# Substitutions in a minibinder against a Bacillaceae group-specific protein

The starting design is a 64-residue minibinder whose three helices lie against a largely hydrophobic face of a group-specific protein from Bacillaceae.

Target: MFDPTAYENMKVVIEGSAYDLDLEGQIRVVDRKDIVDLATLSRQYELTFCLKHSSTIMAKLTLEANLNQLAAELLQNGDQKQVGAFVHISFTWDGSSKTYMNKIKEHWGPEHIYEERKMHSSINGVKEEIIISFSRLITEDMMDDLVEMIHFTVQTLQTL

Starting binder: MTLEEFIYDFFETKLEKAIRKNPNISAEDIWKMIEDFMRELYDDKGYSAEEILEGLEEYLKERR

Co-folded model of the target and the binder:
């Protein structure tokens, strides 16, 4: 019997949780991407959403697995510490807002790695993004934590 | 065939052909083919996990 990989199980949990919140009227899922990068043998799932009645700020959850995760999962003598996936949470908005940057960092806390990006487009204007990276691989025994991350992301949007 | 030849044949022939036959092939379908290939190398051809990982990494490096 072939069990689904940790990546596939996490993807199902993320989709299920997000679409339940969409059905309940809390959020609106606006985009999904499922990407394979054949140059690195990596896979990435992206889910983008906003609050049901406010598209001012977009949240994105990214699930990522690379060759190390694939090998560890599929090959019996693989490094079990590599089984799982990486998760990133990001928030994006039009224009510049030190308030949004600071509120997000305060809400998530100092223990995370934050990457702040500012994008200038001659067509689309200024956008800012903050990316929250978790310092460790997320494993299948952390599914409750994954669901909590999704709900916390929605709570973050509600405070902005 | 050598491991290097199996890897080259899979990516440059079998996977390439599958994508050409179905330009709308999904990321999930492609990833499943990669998974099945890695299981074949391990279960049927008898390569170790270390050999497979090293072979795949070498193939990817040469494509840069």
């Amino acid at each position: 019997m072939f069990d689904p990989t940790a990546y596939e199980n996490m993807k199902v949990v993320i989709e299920g949780s997000a679409y339940d919140l969409d059905l309940e009227g809390q959020i609106r899922v606006v985009d999904r991407k499922d990407i394979v990068d054949l140059a690195t043998l990596s896979r990435q799932y992206e889910l983008t959403f906003c609050l049901k009645h406010s598209s001012t700020i977009m949240a994105k959850l990214t699930l990522e697995a690379n060759l190390n995760q694939l090998a560890a999962e599929l090959l019996q003598n693989g490094d079990q510490k590599q089984v799982g996936a990486f998760v990133h949470i990001s928030f994006t908005w039009d224009g510049s807002s030190k308030t949004y940057m600071n509120k997000i960092k305060e809400h998530w806390g100092p223990e995370h790695i934050y990457e702040e990006r500012k994008m200038h487009s001659s067509i689309n204007g200024v956008k800012e993004e903050i990316i929250i990276s978790f310092s460790r691989l997320i494993t299948e025994d952390m599914m409750d934590d994954l669901v909590e991350m999704i709900h916390f992301t929605v709570q973050t949007l509600q405070t902005l | 065939m050598t491991l290097e030849e199996f890897i080259y044949d899979f990516f440059e022939t079998k996977l390439e052909k599958a994508i050409r036959k179905n330009p709308n092939i999904s990321a999930e379908d492609i990833w499943k083919m990669i998974e099945d290939f890695m299981r074949e190398l391990y279960d049927d051809k008898g390569y170790s996990a270390e050999e497979i990982l090293e072979g795949l990494e070498e193939y990817l490096k040469e494509r840069r």

Binder helix 2 supplies much of the interface: Ala27 sits on the target's Asp34–Val36 strand, Trp31 reaches from that strand to Leu70, and Met38 lies on the target helix carrying Leu70, Ala71 and Leu74. Helix 3 covers the target's Leu41, Leu67 and Leu75, while helix 1 touches its Leu38 and Leu41.

All structures and binding changes here are computed predictions, unconfirmed by measurement. Each step is compared with the reference, the best design so far.

## Step 1: W31D+M38Y

This pair ranks far worse. Binder Trp31 normally covers the target's Val36, Leu41, Ser42, Arg43 and Leu70, and aspartate offers little nonpolar surface in its place. Tyrosine may also be too rigid to replace Met38, but no reliable complex emerges to separate these effects.

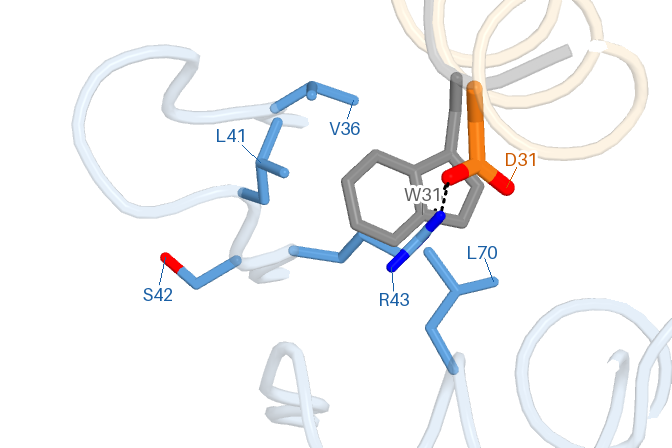
W31D beside target Val36, Leu41, Arg43 and Leu70, with the old side chain gray, the new one orange and target residues blue. Only one of the repeated predictions is pictured each time, with dashes for its possible hydrogen bonds; the text follows the consensus of the predictions, so the two can differ.

## Step 2: A27L+L60A

The result is a large predicted loss. Leucine might crowd the target strand where Ala27 sits, while shortening Leu60 probably uncovers the target's Ala39–Leu41 stretch. Both ideas are tentative because the binder's placement is uncertain.

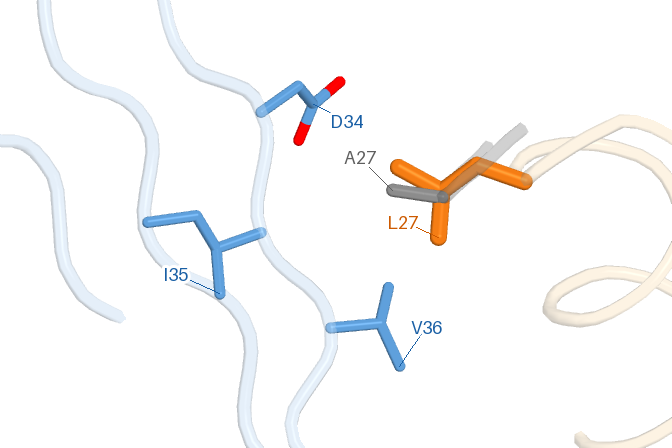
A27L beside target Asp34, Ile35 and Val36.

## Step 3: W31E+R39W

Predicted affinity decreases, again without a trustworthy structure. Glutamate puts charge on Trp31's mostly nonpolar patch, and tryptophan replaces the flexible arginine that rests on target Phe2. Either could contribute.

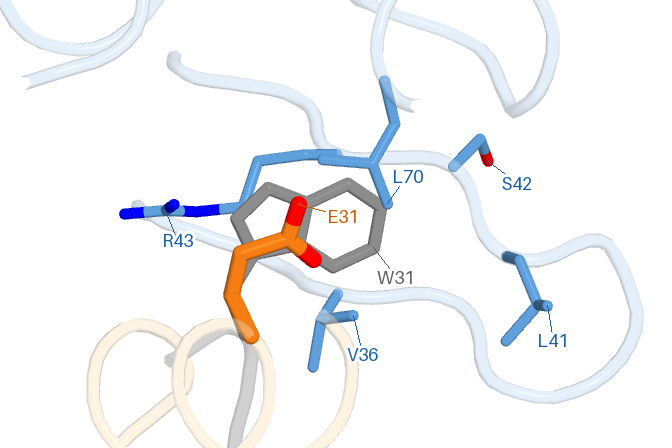
W31E beside target Val36, Leu41, Arg43 and Leu70.

## Step 4: I34V+E35D

These substitutions are predicted to be deleterious. Binder Ile34 only grazes the target, and valine actually settles against target Leu41. Asp35, however, loses Glu35's packing on target Leu74, so the shorter acid may lack the necessary reach.

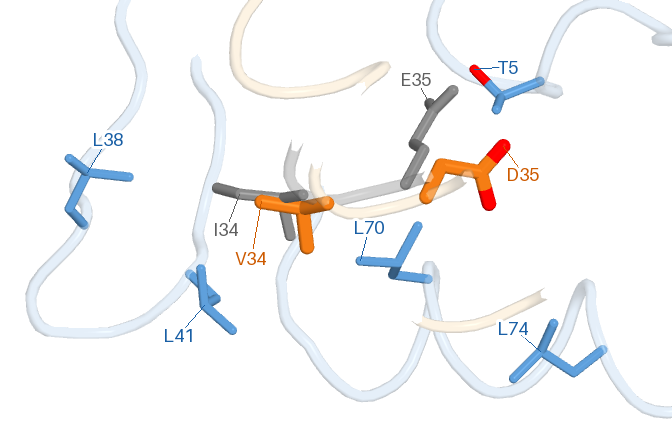
E35D and I34V near target Leu38, Leu41, Leu70 and Leu74.

## Step 5: E28R+D43N

This design ranks better. Binder Glu28 sits close to target Glu8, where like charges repel; arginine packs against that glutamate and forms a salt bridge. Binder position 43 has no stable contact before or after, making the charge reversal the likelier cause. Both substitutions enter the reference.

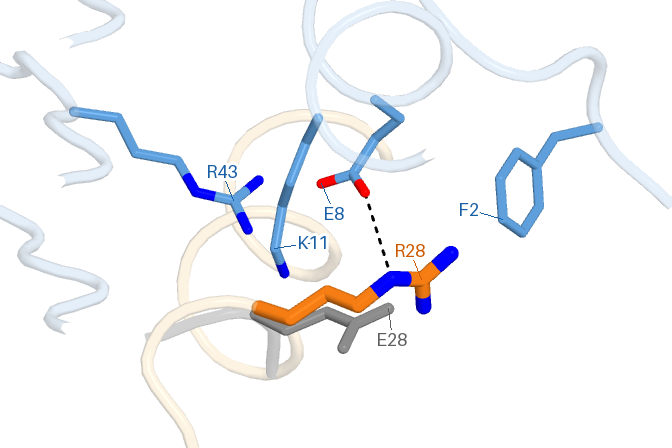
E28R near target Phe2, Glu8, Lys11 and Arg43.

## Step 6: I34V+L53W

Predicted affinity decreases sharply, and the model cannot place the binder convincingly. Leu53 packs on target Leu67, where tryptophan may be too bulky. I34V appears in an earlier losing pair too, so it remains a suspect.

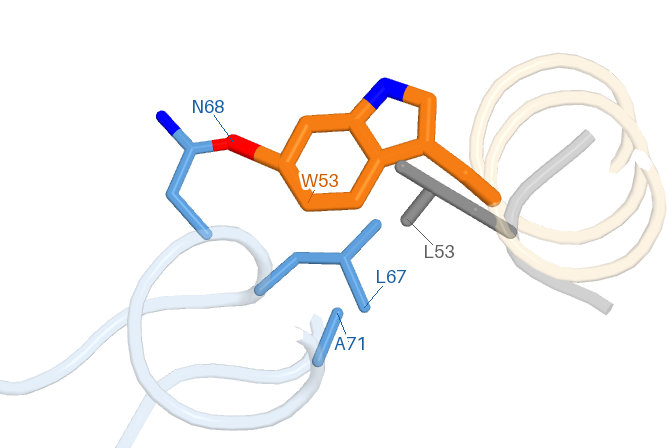
L53W beside target Leu67, Asn68 and Ala71.

## Step 7: R28E+A49E

The variant is less likely to bind, by the model. Glu28 trades the salt bridge for renewed repulsion with target Glu8. Glu49 keeps alanine's contact with target Leu75 but brings charge to a nonpolar site, and binder Met38 loses its packing on that leucine.

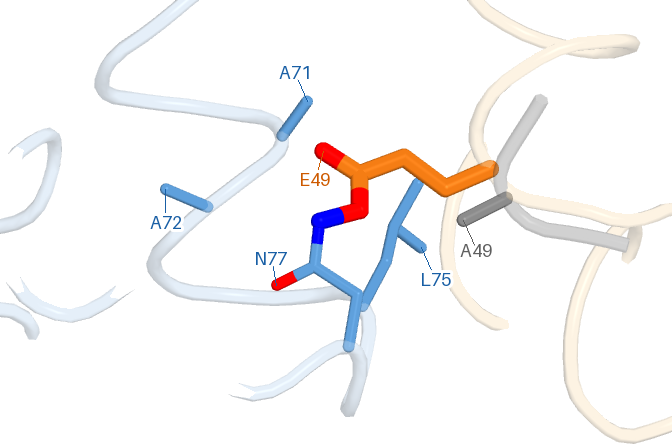
A49E near target Ala71, Ala72, Leu75 and Asn77.

## Step 8: A27L+A49W

Enlarging both alanines gives a predicted loss. Leu27 shifts from the target's Asp34 and Ile35 to Val36, while Trp49 touches its Leu75 and Gly78. Some packing is gained elsewhere, but the Arg28 salt bridge and Leu15's contact with target Leu38 disappear, suggesting that the bulk displaces the binder.

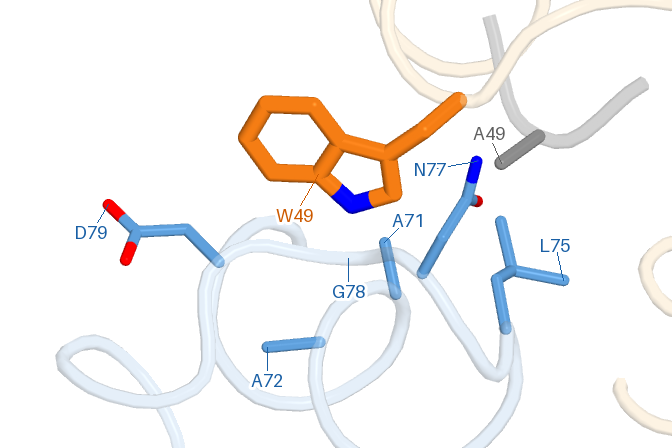
A49W near target Ala71, Leu75, Asn77 and Gly78.

## Step 9: W31Q+I34M

This combination ranks much worse and has no dependable binding geometry. Glutamine is uncharged yet still polar, so it may cover Trp31's patch poorly. The contribution of binder Met34 is unknown.

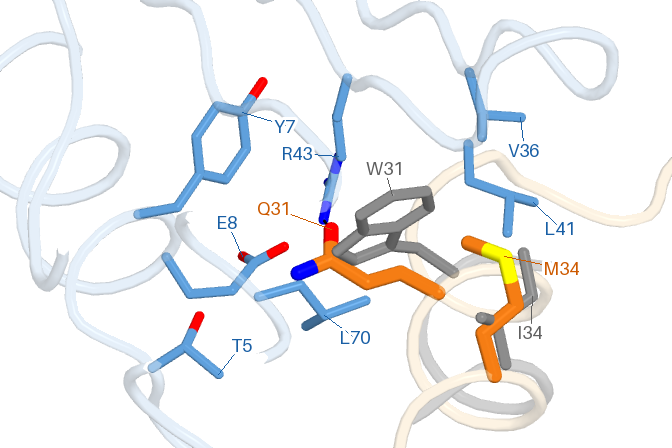
W31Q and I34M near target Val36, Leu41, Arg43 and Leu70.

## Step 10: L15V+I34Y

The pair is predicted to be strongly deleterious. Binder Tyr34 packs on the target's Leu38 and Leu41 and hydrogen-bonds to the Leu38 backbone, where isoleucine has little contact. Meanwhile, Val15 loses target Leu38 and Ala27 loses target Asp34. The contacts alone do not explain so large a drop.

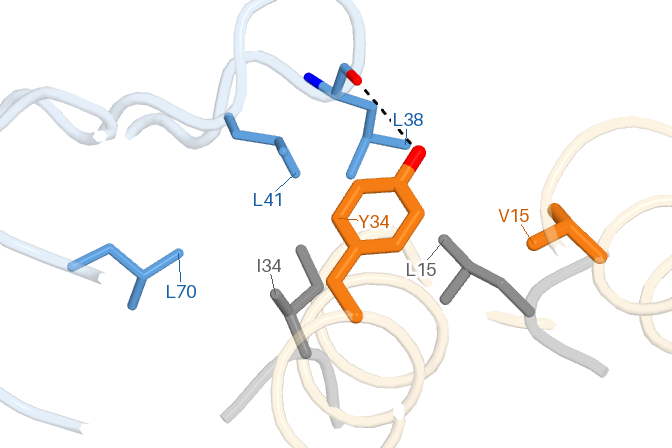
I34Y and L15V near target Leu38, Leu41 and Leu70.

## Step 11: R39M+E57K

Here the design ranks worse. Met39 packs on target Leu74 in place of arginine's contact with Phe2. Lys57 hydrogen-bonds to target Asn68, whereas glutamate merely brushes Leu67. Losing the arginine may outweigh that bond, perhaps because positive charge suits the target's acidic N-terminal region.

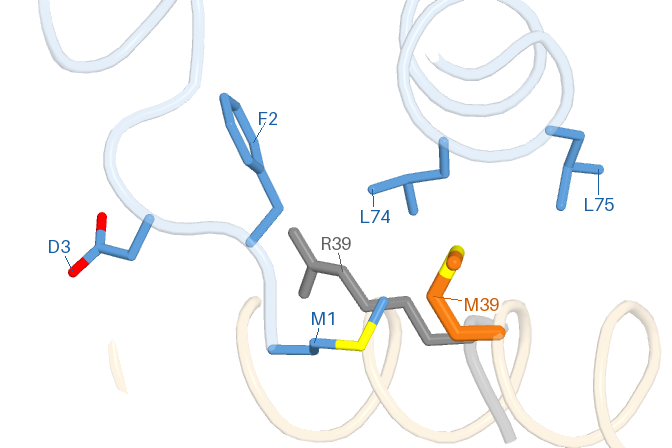
R39M near target Phe2, Asp3, Leu74 and Leu75.

## Step 12: R28E+L60V

A large predicted loss follows. Glu28 again faces target Glu8 with the same charge. Val60 keeps leucine's contacts with target Thr40 and Leu41, although its shorter, β-branched side chain is generally less favorable in a helix.

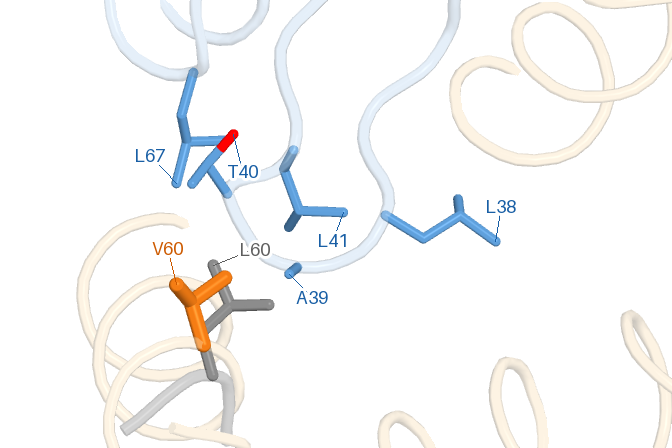
L60V near target Ala39, Thr40, Leu41 and Leu67.

## Step 13: A27G+R28E

By the model, this variant is far less likely to bind. Gly27 gives up packing on target Asp34 and Ile35 and only skims Val36; glycine also tends to destabilize helices. Glu28 loses the salt bridge and makes just a faint contact with target Arg43. Both neighboring holds on the target thus appear weakened.

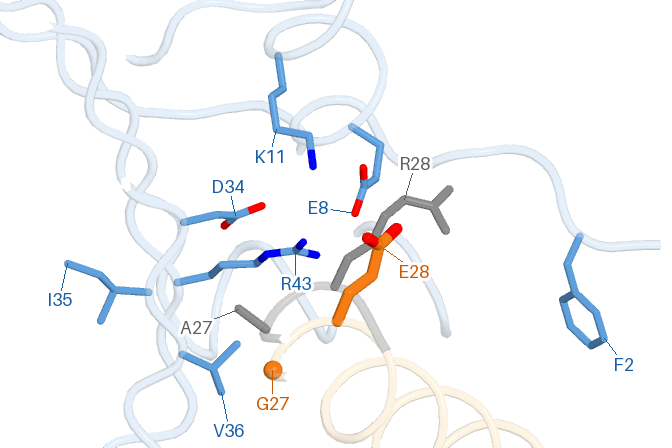
R28E and A27G near target Glu8, Asp34, Ile35, Val36 and Arg43.

## Step 14: W31M+Y42E

Predicted affinity increases, and this becomes the reference. Of tryptophan's contacts, Met31 keeps only target Val36. Glu42 preserves tyrosine's packing on target Leu75 and Gln76 and its hydrogen bond to the Gln76 backbone, adding another to the backbone of Asn77.

The interface also shifts: binder Ile30, Ile34 and Arg39 gain packing, while Phe11, Leu15 and Ala27 lose some. Neither substitution can take sole credit, but methionine's acceptance where aspartate, glutamate and glutamine accompany losses suggests that nonpolar character matters more than a ring at position 31.

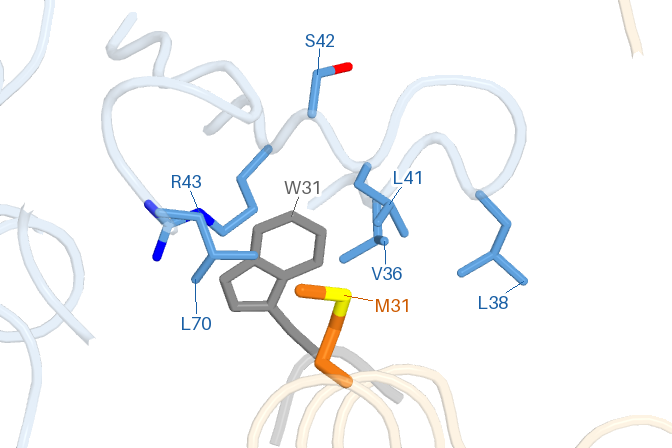
W31M near target Val36, Leu41, Arg43 and Leu70.

## Step 15: R39W+N43S

The outcome is a predicted loss. Arg39 packs on target Phe2 and Leu74, whereas tryptophan only grazes Leu74. Binder Ser43 loses asparagine's faint touch on target Gln76. Met31 gains packing, but Glu42's bond to target Asn77 goes. As in steps 3 and 11, removing Arg39 may be the cost.

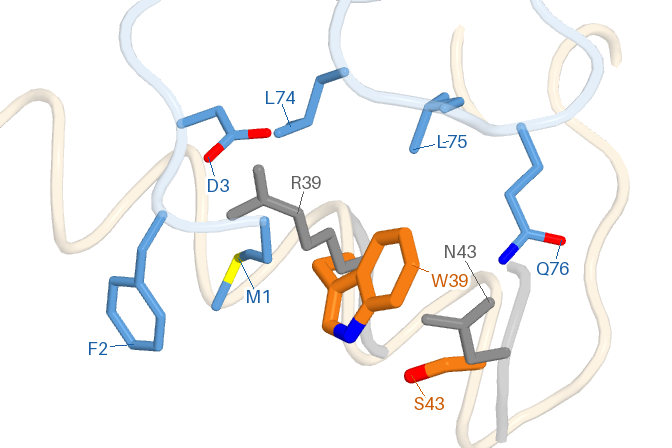
R39W and N43S near target Phe2, Asp3, Leu74 and Gln76.

## Step 16: F11M+E57K

This pair is predicted to be beneficial and is kept. Met11, like the phenylalanine it replaces in the reference, hardly engages the target. Lys57 again hydrogen-bonds to target Asn68, and Arg28 now forms salt bridges with target Asp3 and Glu8. These gains may outweigh lost packing from binder Ile30 and Ile34 and the lost Glu42 bond to target Asn77. Since E57K also appears in step 11's loss, its bond is no guarantee of improvement.

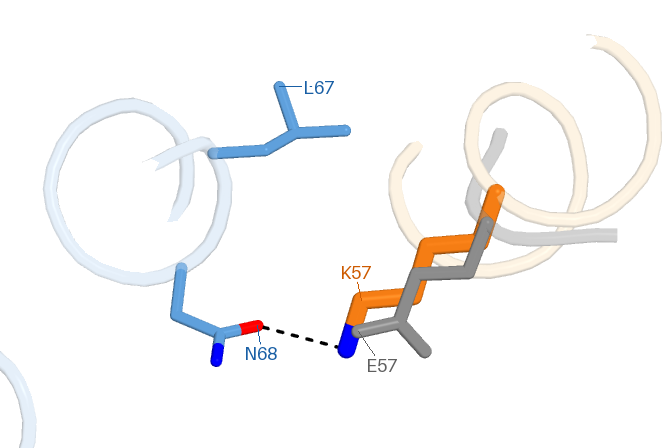
E57K beside target Leu67 and Asn68.

## The resulting design

The best design carries F11M+E28R+W31M+Y42E+D43N+E57K. It ranks far better than the start, and its interface is predicted with confidence.

Final binder: MTLEEFIYDFMETKLEKAIRKNPNISARDIMKMIEDFMRELENDKGYSAEEILEGLKEYLKERR

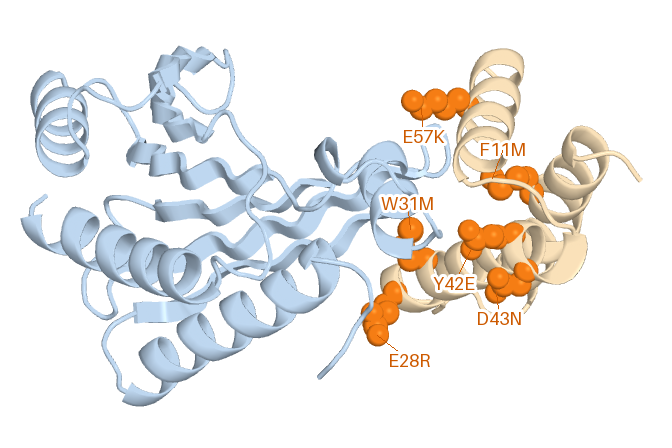
The final complex, with the target pale blue, the binder pale orange and side chains that differ from the start as orange spheres.

## What this target wants

The predictions favor a nonpolar center built from binder helices 2 and 3. In the final model, Met31 covers target Val36, Arg43 and Leu70, and Met38 covers Leu70, Ala71, Leu74 and Leu75. Binder Ala49 and Ile52 meet target Leu75, Leu53 and Leu56 meet Leu67, and Leu60 meets Thr40 and Leu41. Alanine appears to suit binder position 27 against the target strand.

Around that center, they favor long polar side chains: Arg28 facing target Asp3 and Glu8, Arg39 along Leu74, Glu42 at the Gln76 backbone and Lys57 at Asn68. Binder Glu35 offers useful reach to target Leu74, though its charge sits close to Asp3.

They disfavor an acid at binder position 28, polar residues at 31, added bulk at 27, 49 or 53, glycine at 27, shortening Leu60 and replacing Ile34 or Arg39. Because every substitution comes paired with another, these preferences are inferences, best supported where they recur at positions 28, 31 and 39.